# Shaping a helical minibinder against coral ABHD14A

Let's begin with a histidine. It sits in a loop of our target, protein ABHD14A from stony corals (Scleractinia), and offers a partner both an imidazole ring and a stretch of polar backbone. Facing it is an 87-residue minibinder with two helices.

The target sequence: MSSALLVPLAAKPADHMKRGRLSSFRINWRVTIGIFLAFTVVSVYYLSTPSAMASRGYLEWEGNDNGIFYREDAPANGGRFTVIFLHGQAFSSQTWDDLGTLKFLSSHDYRVVAVDLPGFVKSKDAEQPRTSEGRSVFLKKFIEKLKIDRPVLVSPSMSGSYSLPFIFQGDQGKHLRGYVPVAPVGTDKYEESDYKSLQLPTLIFYGENDSTLGASSLRRLRNIPDSVIHMMKDAGHACYMANPEEFHEKLLSFLNKL

The starting binder: MKRDRRRMRKIIKEMDRLDPRLHKLMEKMDRLYERLEELKDDPDNPSERDRLRAEIEKVKAEKLRIRKELYNLEKRFRRLRRRARRQ

Co-folded model of the target and the binder:
Amino acid sequence: MSSALLVPLAAKPADHMKRGRLSSFRINWRVTIGIFLAFTVVSVYYLSTPSAMASRGYLEWEGNDNGIFYREDAPANGGRFTVIFLHGQAFSSQTWDDLGTLKFLSSHDYRVVAVDLPGFVKSKDAEQPRTSEGRSVFLKKFIEKLKIDRPVLVSPSMSGSYSLPFIFQGDQGKHLRGYVPVAPVGTDKYEESDYKSLQLPTLIFYGENDSTLGASSLRRLRNIPDSVIHMMKDAGHACYMANPEEFHEKLLSFLNKL
Amino acid sequence: MKRDRRRMRKIIKEMDRLDPRLHKLMEKMDRLYERLEELKDDPDNPSERDRLRAEIEKVKAEKLRIRKELYNLEKRFRRLRRRARRQ
């Protein structure tokens, strides 16, 4: 019989007492409580911090984890419905945040989502769709991935190349609650009869001094039966930049009627 | 305060000058791609397809130049607006 009892004697209370004093409930218990409290504090900070940062996100897009960037703001109850903000060539989702548009609408019971379109700013690594069909598919996938139900789509300038094919070529107009074109490009690609057949509440913005895209887009858009026209006085092409308060008030009035 | 507002108005005016040019180029690009697609299955005119591709690259280059200028203007506008809001 090996002197295994000397080994158990080495494992006796004396060895345990030396190790036990170091491994006593005092050490493990206090460390365990400290770790739990530390995790609780860190969890509270992460919940607070992620909720502030959760107002921004990336959609994985075609295998890119940081593919499509968007900003979001919503009231605690989720809002009446979602308003999606697109942007013109010189702008981004940041523009709407900087104008106070996102907070203004979320404080009036709307969920707002502002996207950086493919190839722009924080979505710069996403490939721009080359065709109107591809741009329509982009909007459809974006809306589906965010699980947005019948949004209002705010579409200034360049983003008409996304919204108009989405509405007409993708036949997705019936899946919108409303449309807010702001001097959009591409209105001439569709026939007057296409606009006349559209059953979509529409608020048309343009600047008084926008004699090119403002005037040309209005010519087709005004054929939409359920449309309201608002000219922004003393404003150019980016009319919402010239007078954000007026833009916000008219947009809110339109949304409230929907 | 007054200087920042004047600078912001000047930036908006310059963007309003550049933006229509960029939109014309976007419309031209769409027409060129549509025309190229129409000729995709037509073997009778390969030199026209080559001409369209060359024109597309030319328009792309000009778009990128104006877009970069617009992006820089918008960036400057955002900085000035943030400053003005801080009061």
């Amino acid at each position: 019989m090996s002197s295994a009892l000397l080994v158990p004697l080495a494992a006796k209370p004396a060895d345990h007492m030396k190790r036990g004093r170091l491994s006593s409930f005092r050490i493990n218990w206090r460390v365990t409580i400290g770790i739990f409290l530390a995790f609780t504090v860190v969890s509270v900070y992460y919940l607070s911090t992620p909720s502030a940062m959760a107002s921004r996100g990336y959609l994985e897009w075609e295998g890119n984890d940081n593919g499509i960037f968007y900003r979001e703001d919503a009231p605690a109850n989720g809002g009446r419905f979602t308003v999606i903000f697109l942007h013109g060539q010189a702008f981004s989702s940041q523009t709407w945040d900087d104008l106070g548009t996102l907070k203004f609408l979320s404080s009036h019971d709307y969920r707002v989502v502002a996207v950086d379109l493919p190839g722009f700013v924080k979505s710069k690594d996403a490939e721009q769709p080359r065709t109107s069909e591809g741009r329509s598919v982009f909007l459809k996938k974006f809306i589906e991935k965010l699980k947005i139900d019948r949004p209002v789509l705010v579409s200034p300038s360049m983003s008409g190349s996304y919204s108009l094919p989405f509405i007409f070529q993708g036949d997705q107009g019936k899946h919108l609650r409303g449309y807010v074109p702001v001097a959009p490009v591409g209105t001439d690609k569709y026939e007057e009869s296409d606009y006349k057949s559209l059953q979509l509440p529409t608020l048309i913005f343009y600047g008084e001094n926008d004699s090119t895209l403002g005037a040309s887009s209005l010519r087709r858009l005004r054929n939409i039966p359920d449309s309201v026209i608002h000219m922004m006085k003393d404003a150019g092409h980016a009319c919402y930049m010239a007078n954000p308060e007026e833009f916000h008030e008219k947009l809110l009035s339109f949304l409230n009627k929907l | 305060m007054k200087r920042d507002r004047r600078r912001m108005r000047k930036i908006i005016k310059e963007m309003d000058r550049l933006d229509p040019r960029l939109h014309k180029l976007m419309e031209k690009m769409d027409r060129l791609y549509e025309r190229l697609e129409e000729l995709k299955d037509d073997p009778d005119n390969p030199s026209e397809r080559d001409r369209l591709r060359a024109e597309i690259e030319k328009v792309k280059a000009e778009k990128l130049r104006i877009r970069k200028e617009l992006y820089n203007l918008e960036k400057r506008f955002r900085r000035l607006r943030r400053r003005a809001r801080r009061q």

None of the binders you will meet has been made or assayed; their structures and binding effects are all predictions.

That histidine is target H237, and binder D19 hydrogen-bonds to it. The binder's first helix also runs past target L213, M158 and R135, while its second crosses F120, D98 and M241. Both meet the target loop of Q89, A90 and F91. Each trial changes the best design so far and is judged against it.

## 1. K63Y

We start in the binder's second helix with K63Y, and the result is a large predicted gain. The lysine has no lasting contact, whereas the tyrosine hydrogen-bonds to target Q89. A rigid ring plausibly holds a polar group in place better than a flexible chain does. Salt bridges also appear from binder D30 to target R130 and from binder R85 to target E245. We carry Y63 forward.

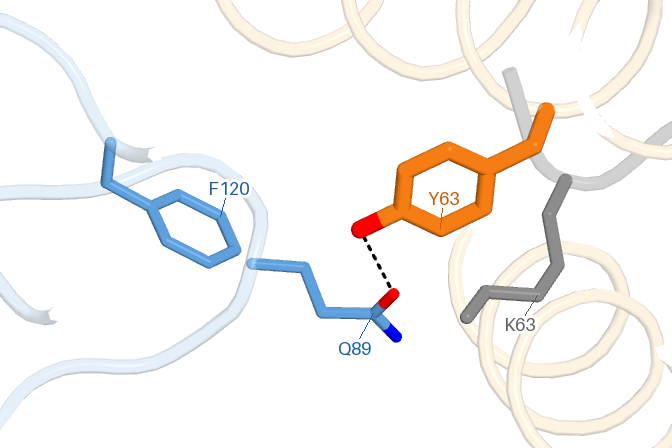
K63Y beside target Q89 and F120, with the old side chain in gray, the new one in orange and target residues in blue. Throughout, dashed lines are the polar contacts of just the one model drawn; the text goes by what most predictions agree on, which may be fewer bonds.

## 2. M26K/L70M

With a change in each helix, M26K/L70M is predicted to bind worse. Binder M26 rests against target M158; the lysine gives up that nonpolar contact and brings positive charge near target R135. Position 70 still touches target A90, although binder Y71 no longer does. Charge without a compensating contact may be the cost, but the two changes are not separated here. We keep neither.

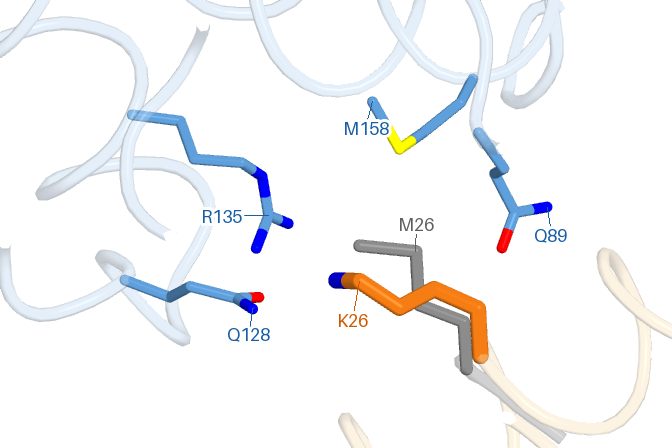
M26K with target Q89, Q128, R135 and M158.

## 3. D16Y

D16Y, in the first helix, underperforms badly in silico. The aspartate lies against target G236 and H237 and hydrogen-bonds to the H237 backbone. Tyrosine still touches H237 but trades that bond for bonds to target D210 and T212. Elsewhere, binder D30 and R81 lose their salt bridges to target R130 and E245. The bulky ring may shift the binder enough to outweigh its new bonds. D16 stays.

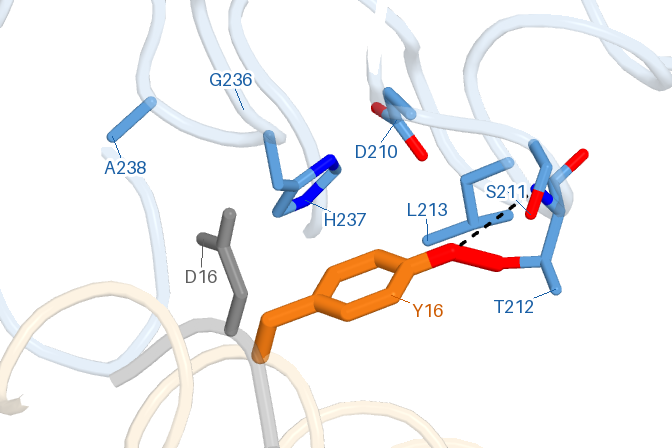
D16Y among target D210, T212, G236 and H237.

## 4. Y63K/R81K

Y63K/R81K puts two lysines in the second helix, and predicted binding is sharply reduced. Beforehand, binder Y63 bonds to target Q89, while binder R81 bonds to the target's D98 backbone, touches L99 and P244, and pairs with E245. Afterwards, the binder cannot be placed reliably. Undoing the change from trial 1 could account for the loss, so we learn little about R81K itself. Both are dropped.

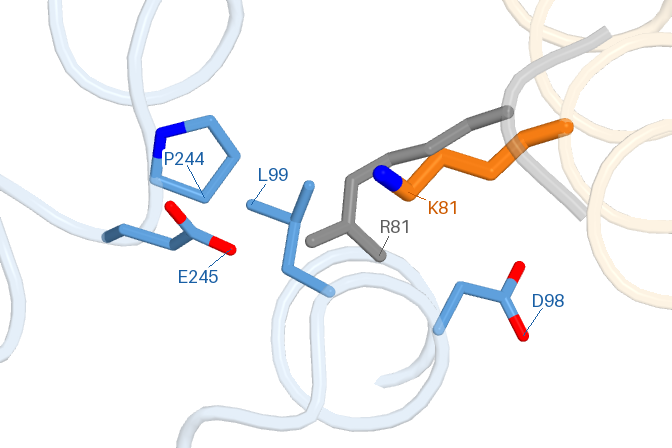
R81K near target D98, L99, P244 and E245.

## 5. R67E

Reversing a charge in the second helix, R67E, is predicted to be highly damaging. The arginine lies against target F120, and an aromatic ring generally suits a flat, positive guanidinium group better than a carboxylate. That is only an inference, because the glutamate variant gives no trustworthy complex to inspect. We retain R67.

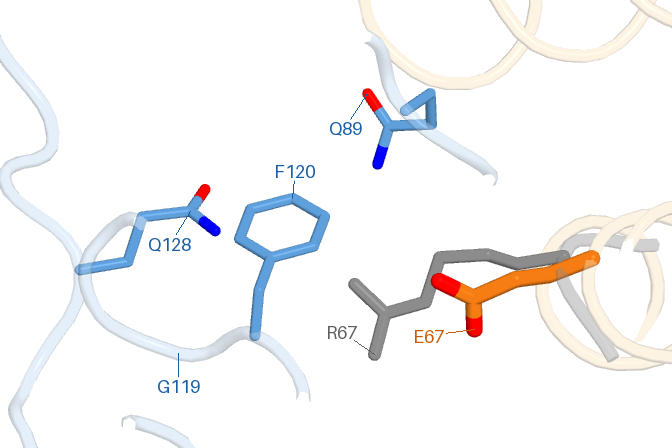
R67E with target Q89, G119, F120 and Q128.

## 6. D16S

Back in the first helix, D16S brings a large predicted loss. Serine preserves the hydrogen bond to the target's H237 backbone, but loses the close fit against G236 and H237. Binder D30 and Y71 also let go of target R130 and A90. Since a larger and a smaller residue both fare poorly, aspartate's particular shape and charge seem to matter beyond that bond. We stay with D16.

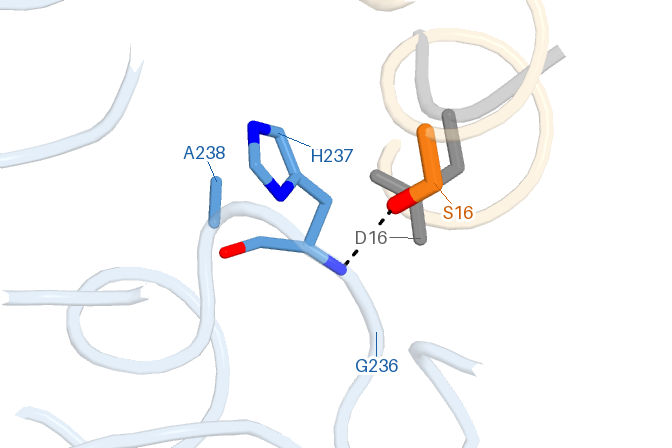
D16S beside target G236, H237 and A238.

## 7. P20Y

One turn along, P20Y is predicted to bind better. Proline makes no consistent contact, while tyrosine settles against T212 and L213 on a target helix. Binder D19 and L70 gain contact with target Q89, though salt bridges to target R130 and D98 disappear. Covering nonpolar surface probably helps, and removing a proline may also steady the binder's helix. Y20 joins Y63 in the best design so far.

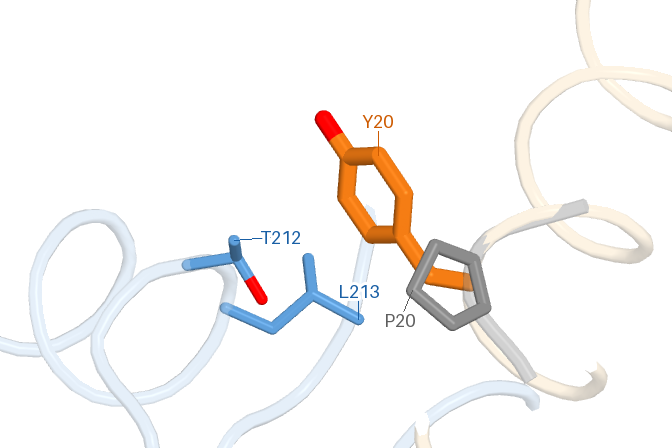
P20Y with target T212 and L213.

## 8. D16I/Y71P

For D16I/Y71P, which alters both helices, predicted binding is greatly reduced. Isoleucine touches target H237 and A238, but its side chain cannot make the aspartate's backbone hydrogen bond, and binder D19 loses its own bond to H237. Position 71 has no stable contact before or after, though proline could distort the second helix. Either change could be responsible, and neither is kept.

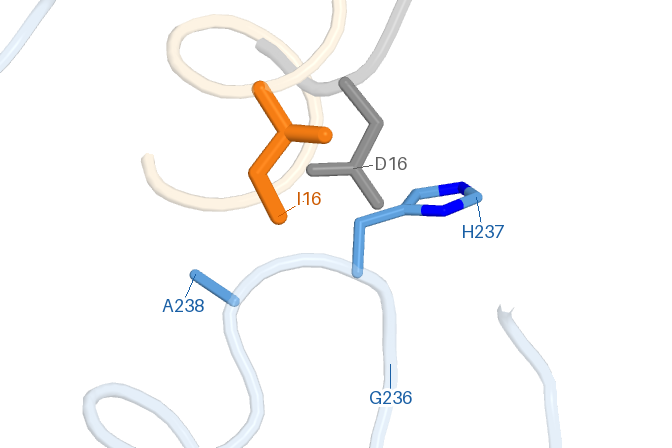
D16I next to target G236, H237 and A238.

## 9. D30K/Y63Q

D30K/Y63Q, again spanning both helices, is predicted to bind far worse. Binder D30 normally forms a salt bridge with target R135, which a lysine would be expected to repel. Binder Y63 both leans on and bonds to target Q89, where a shorter glutamine may fall short. The new complex is too uncertain to confirm either idea, and we discard the pair.

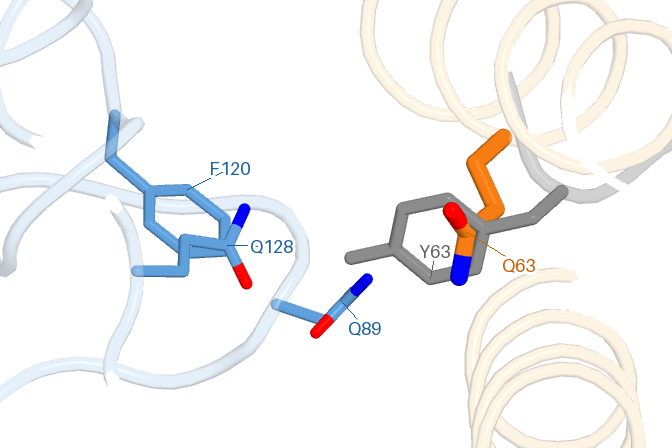
Y63Q with target Q89, F120 and Q128.

## 10. Y33V

A large predicted loss follows from Y33V, farther along the first helix. The tyrosine lies against target R130, while valine finds no regular partner. Binder Y20 also slips off target L213, and binder E74 comes near the like-charged target D98. As with binder R67 and target F120, a ring meeting an arginine appears valuable. Y33 remains.

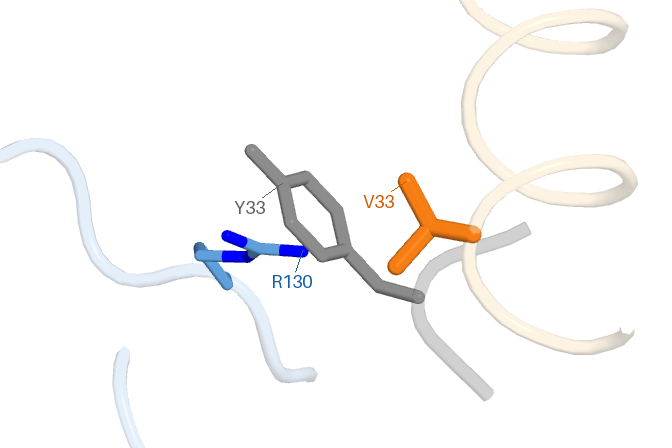
Y33V beside target R130.

## 11. Y20F

Y20F removes a hydroxyl from the first helix and leaves predicted binding essentially unchanged. Phenylalanine covers target T212 and L213 just as tyrosine does, which suggests that the hydroxyl contributes little and either ring will serve. With no clear advantage to switching, we keep Y20.

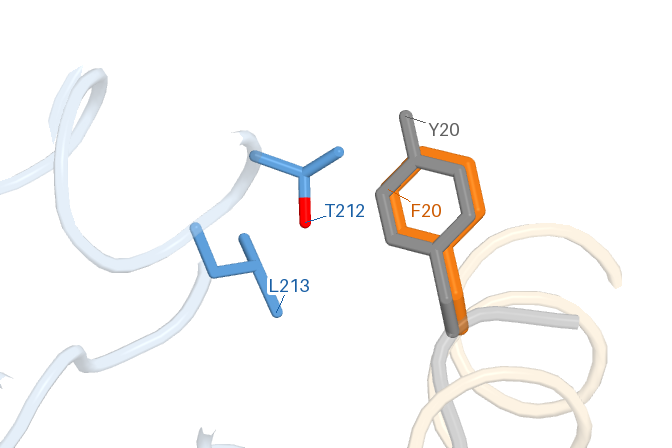
Y20F with target T212 and L213.

## 12. D19S

Next door, D19S underperforms in silico. The aspartate hydrogen-bonds to target S157 and H237 and touches Q89; serine only grazes target Q89 and A90. It is probably too short to span these polar loops, and it lacks the carboxylate's charge. A new salt bridge from binder R78 to target D98 does not make up the difference, so D19 stays.

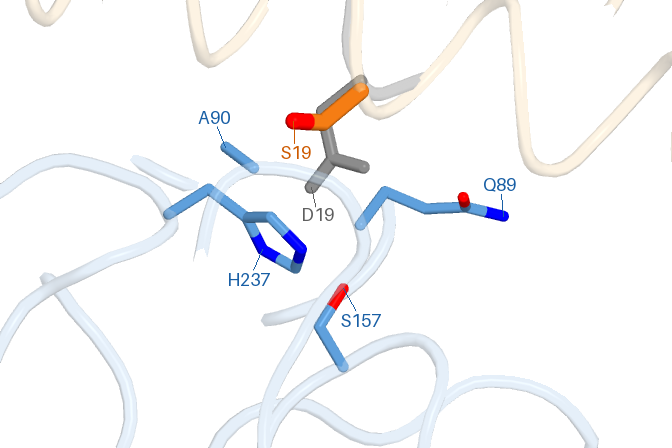
D19S among target Q89, A90, S157 and H237.

## 13. R67N/Y71F

R67N/Y71F, on adjacent turns of the second helix, produces a large predicted loss. In the best design so far, R67 bonds to the target's G119 backbone and rests on F120, while binder Y71 has no persistent contact. The variant's placement is unreliable. Losing the arginine is the likelier cause, given trial 5, but Y71F is not isolated. We adopt neither.

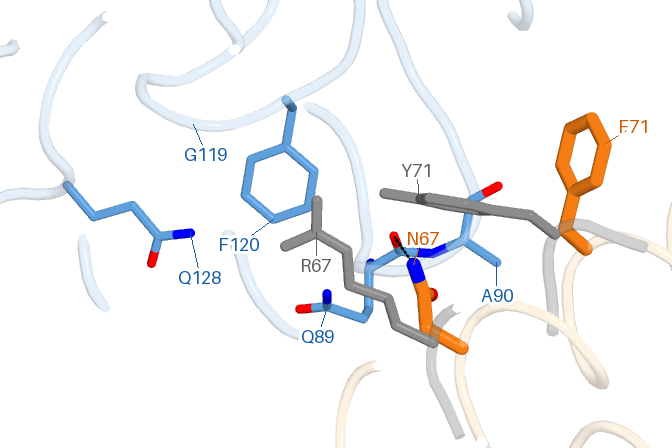
R67N/Y71F with target Q89, A90, G119 and F120.

## 14. I12L/F77Y

I12L/F77Y makes a conservative change in each helix, and predicted binding is improved. Leucine reaches target M241, which isoleucine does not hold. Tyrosine keeps the ring contact with M241 and adds a hydrogen bond to its backbone. Binder R81 also regains the target's D98 backbone and L99. Both changes look well suited to this methionine, so we cannot divide the credit, and both go forward.

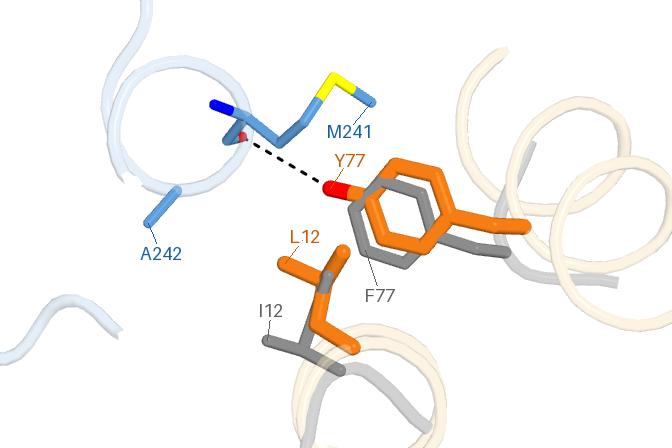
I12L/F77Y beside target M241 and A242.

## 15. L80V

L80V, late in the second helix, is predicted to be tolerated, with about the same binding. Neither side chain engages the target in a sustained way, which probably explains why trimming it matters so little. We leave L80 in place.

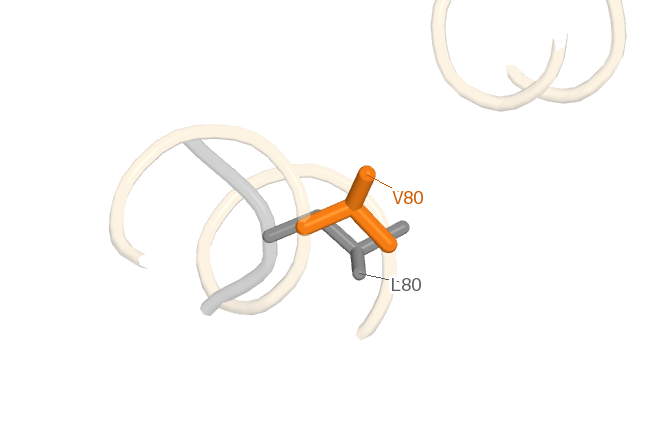
L80V, with no target residue near enough to be drawn.

## 16. M26R/N72A

M26R/N72A, one change per helix, outperforms the best design so far in silico. By now binder M26 only brushes target Q89. Arginine hydrogen-bonds to target Q128 and lies along M158, despite sitting near the positive R135. Unlike the lysine in trial 2, it makes contacts that may offset that repulsion.

Binder D19 also exchanges its bond to target S157 for bonding to Q89. Position 72 has no steady contact either way, but alanine could favor the helix, so the gain belongs to the pair. We keep both.

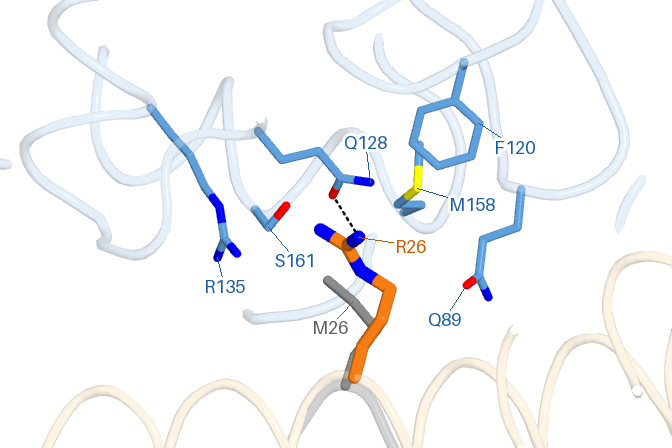
M26R among target Q89, Q128, R135 and M158.

## 17. D19R/H23Q

D19R/H23Q, both in the first helix, is predicted to be severely damaging. Arginine still bonds to target H237 but loses the aspartate's bonds to Q89. Glutamine merely skims target V185 and L213, where the histidine fits closely. Binder Y20 and R26 also lose their nonpolar contacts, suggesting that this stretch of helix is displaced by one change or both. Neither is retained.

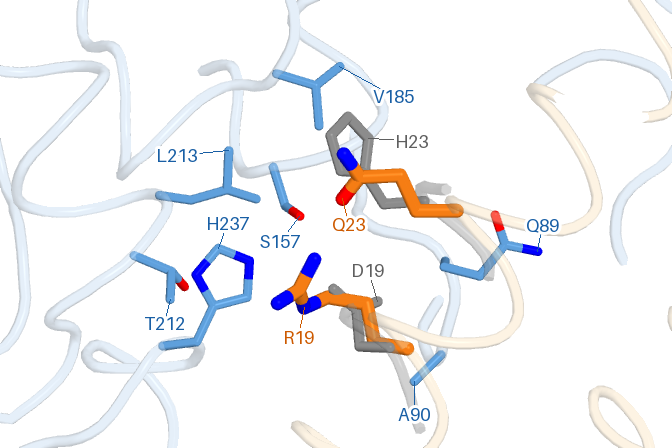
D19R/H23Q with target Q89, V185, L213 and H237.

## What this target wants

The best design overall carries I12L/P20Y/M26R/K63Y/N72A/F77Y. Its interface is modelled with confidence, and it is predicted to bind far better than the start.

Its sequence: MKRDRRRMRKILKEMDRLDYRLHKLREKMDRLYERLEELKDDPDNPSERDRLRAEIEKVKAEYLRIRKELYALEKRYRRLRRRARRQ

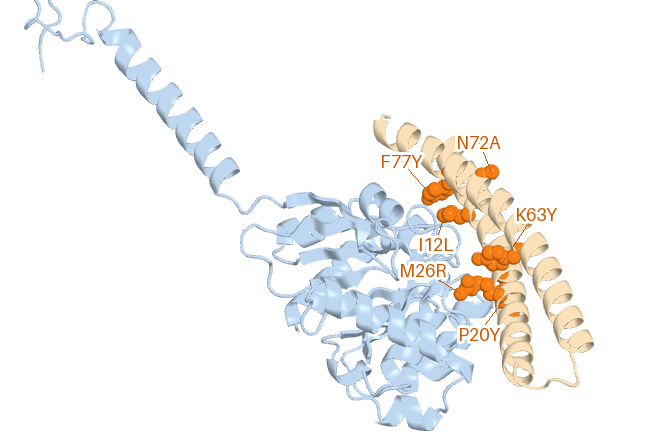
The whole final complex, with the target in pale blue, the binder in pale orange and side chains that differ from the start as orange spheres.

So, back to our histidine. The predictions favor aspartates at binder positions 16 and 19, bonding to target H237, and a tyrosine at 63 for target Q89. They also favor rings paired with arginines: binder Y33 with target R130, and binder R67 with target F120. Binder position 20 suits either tyrosine or phenylalanine over target T212 and L213.

With support only from paired changes, they favor binder L12 and Y77 around target M241, and binder R26 reaching target Q128 and M158. Binder H23 and D30 look worth preserving on similarly indirect grounds.

They argue against replacing the aspartates at 16 or 19, shortening residues 33 or 67, and, less certainly, adding proline within a helix or uncompensated positive charge near target R135. And a new hydrogen bond is no guarantee of a predicted gain when established contacts are lost along the way.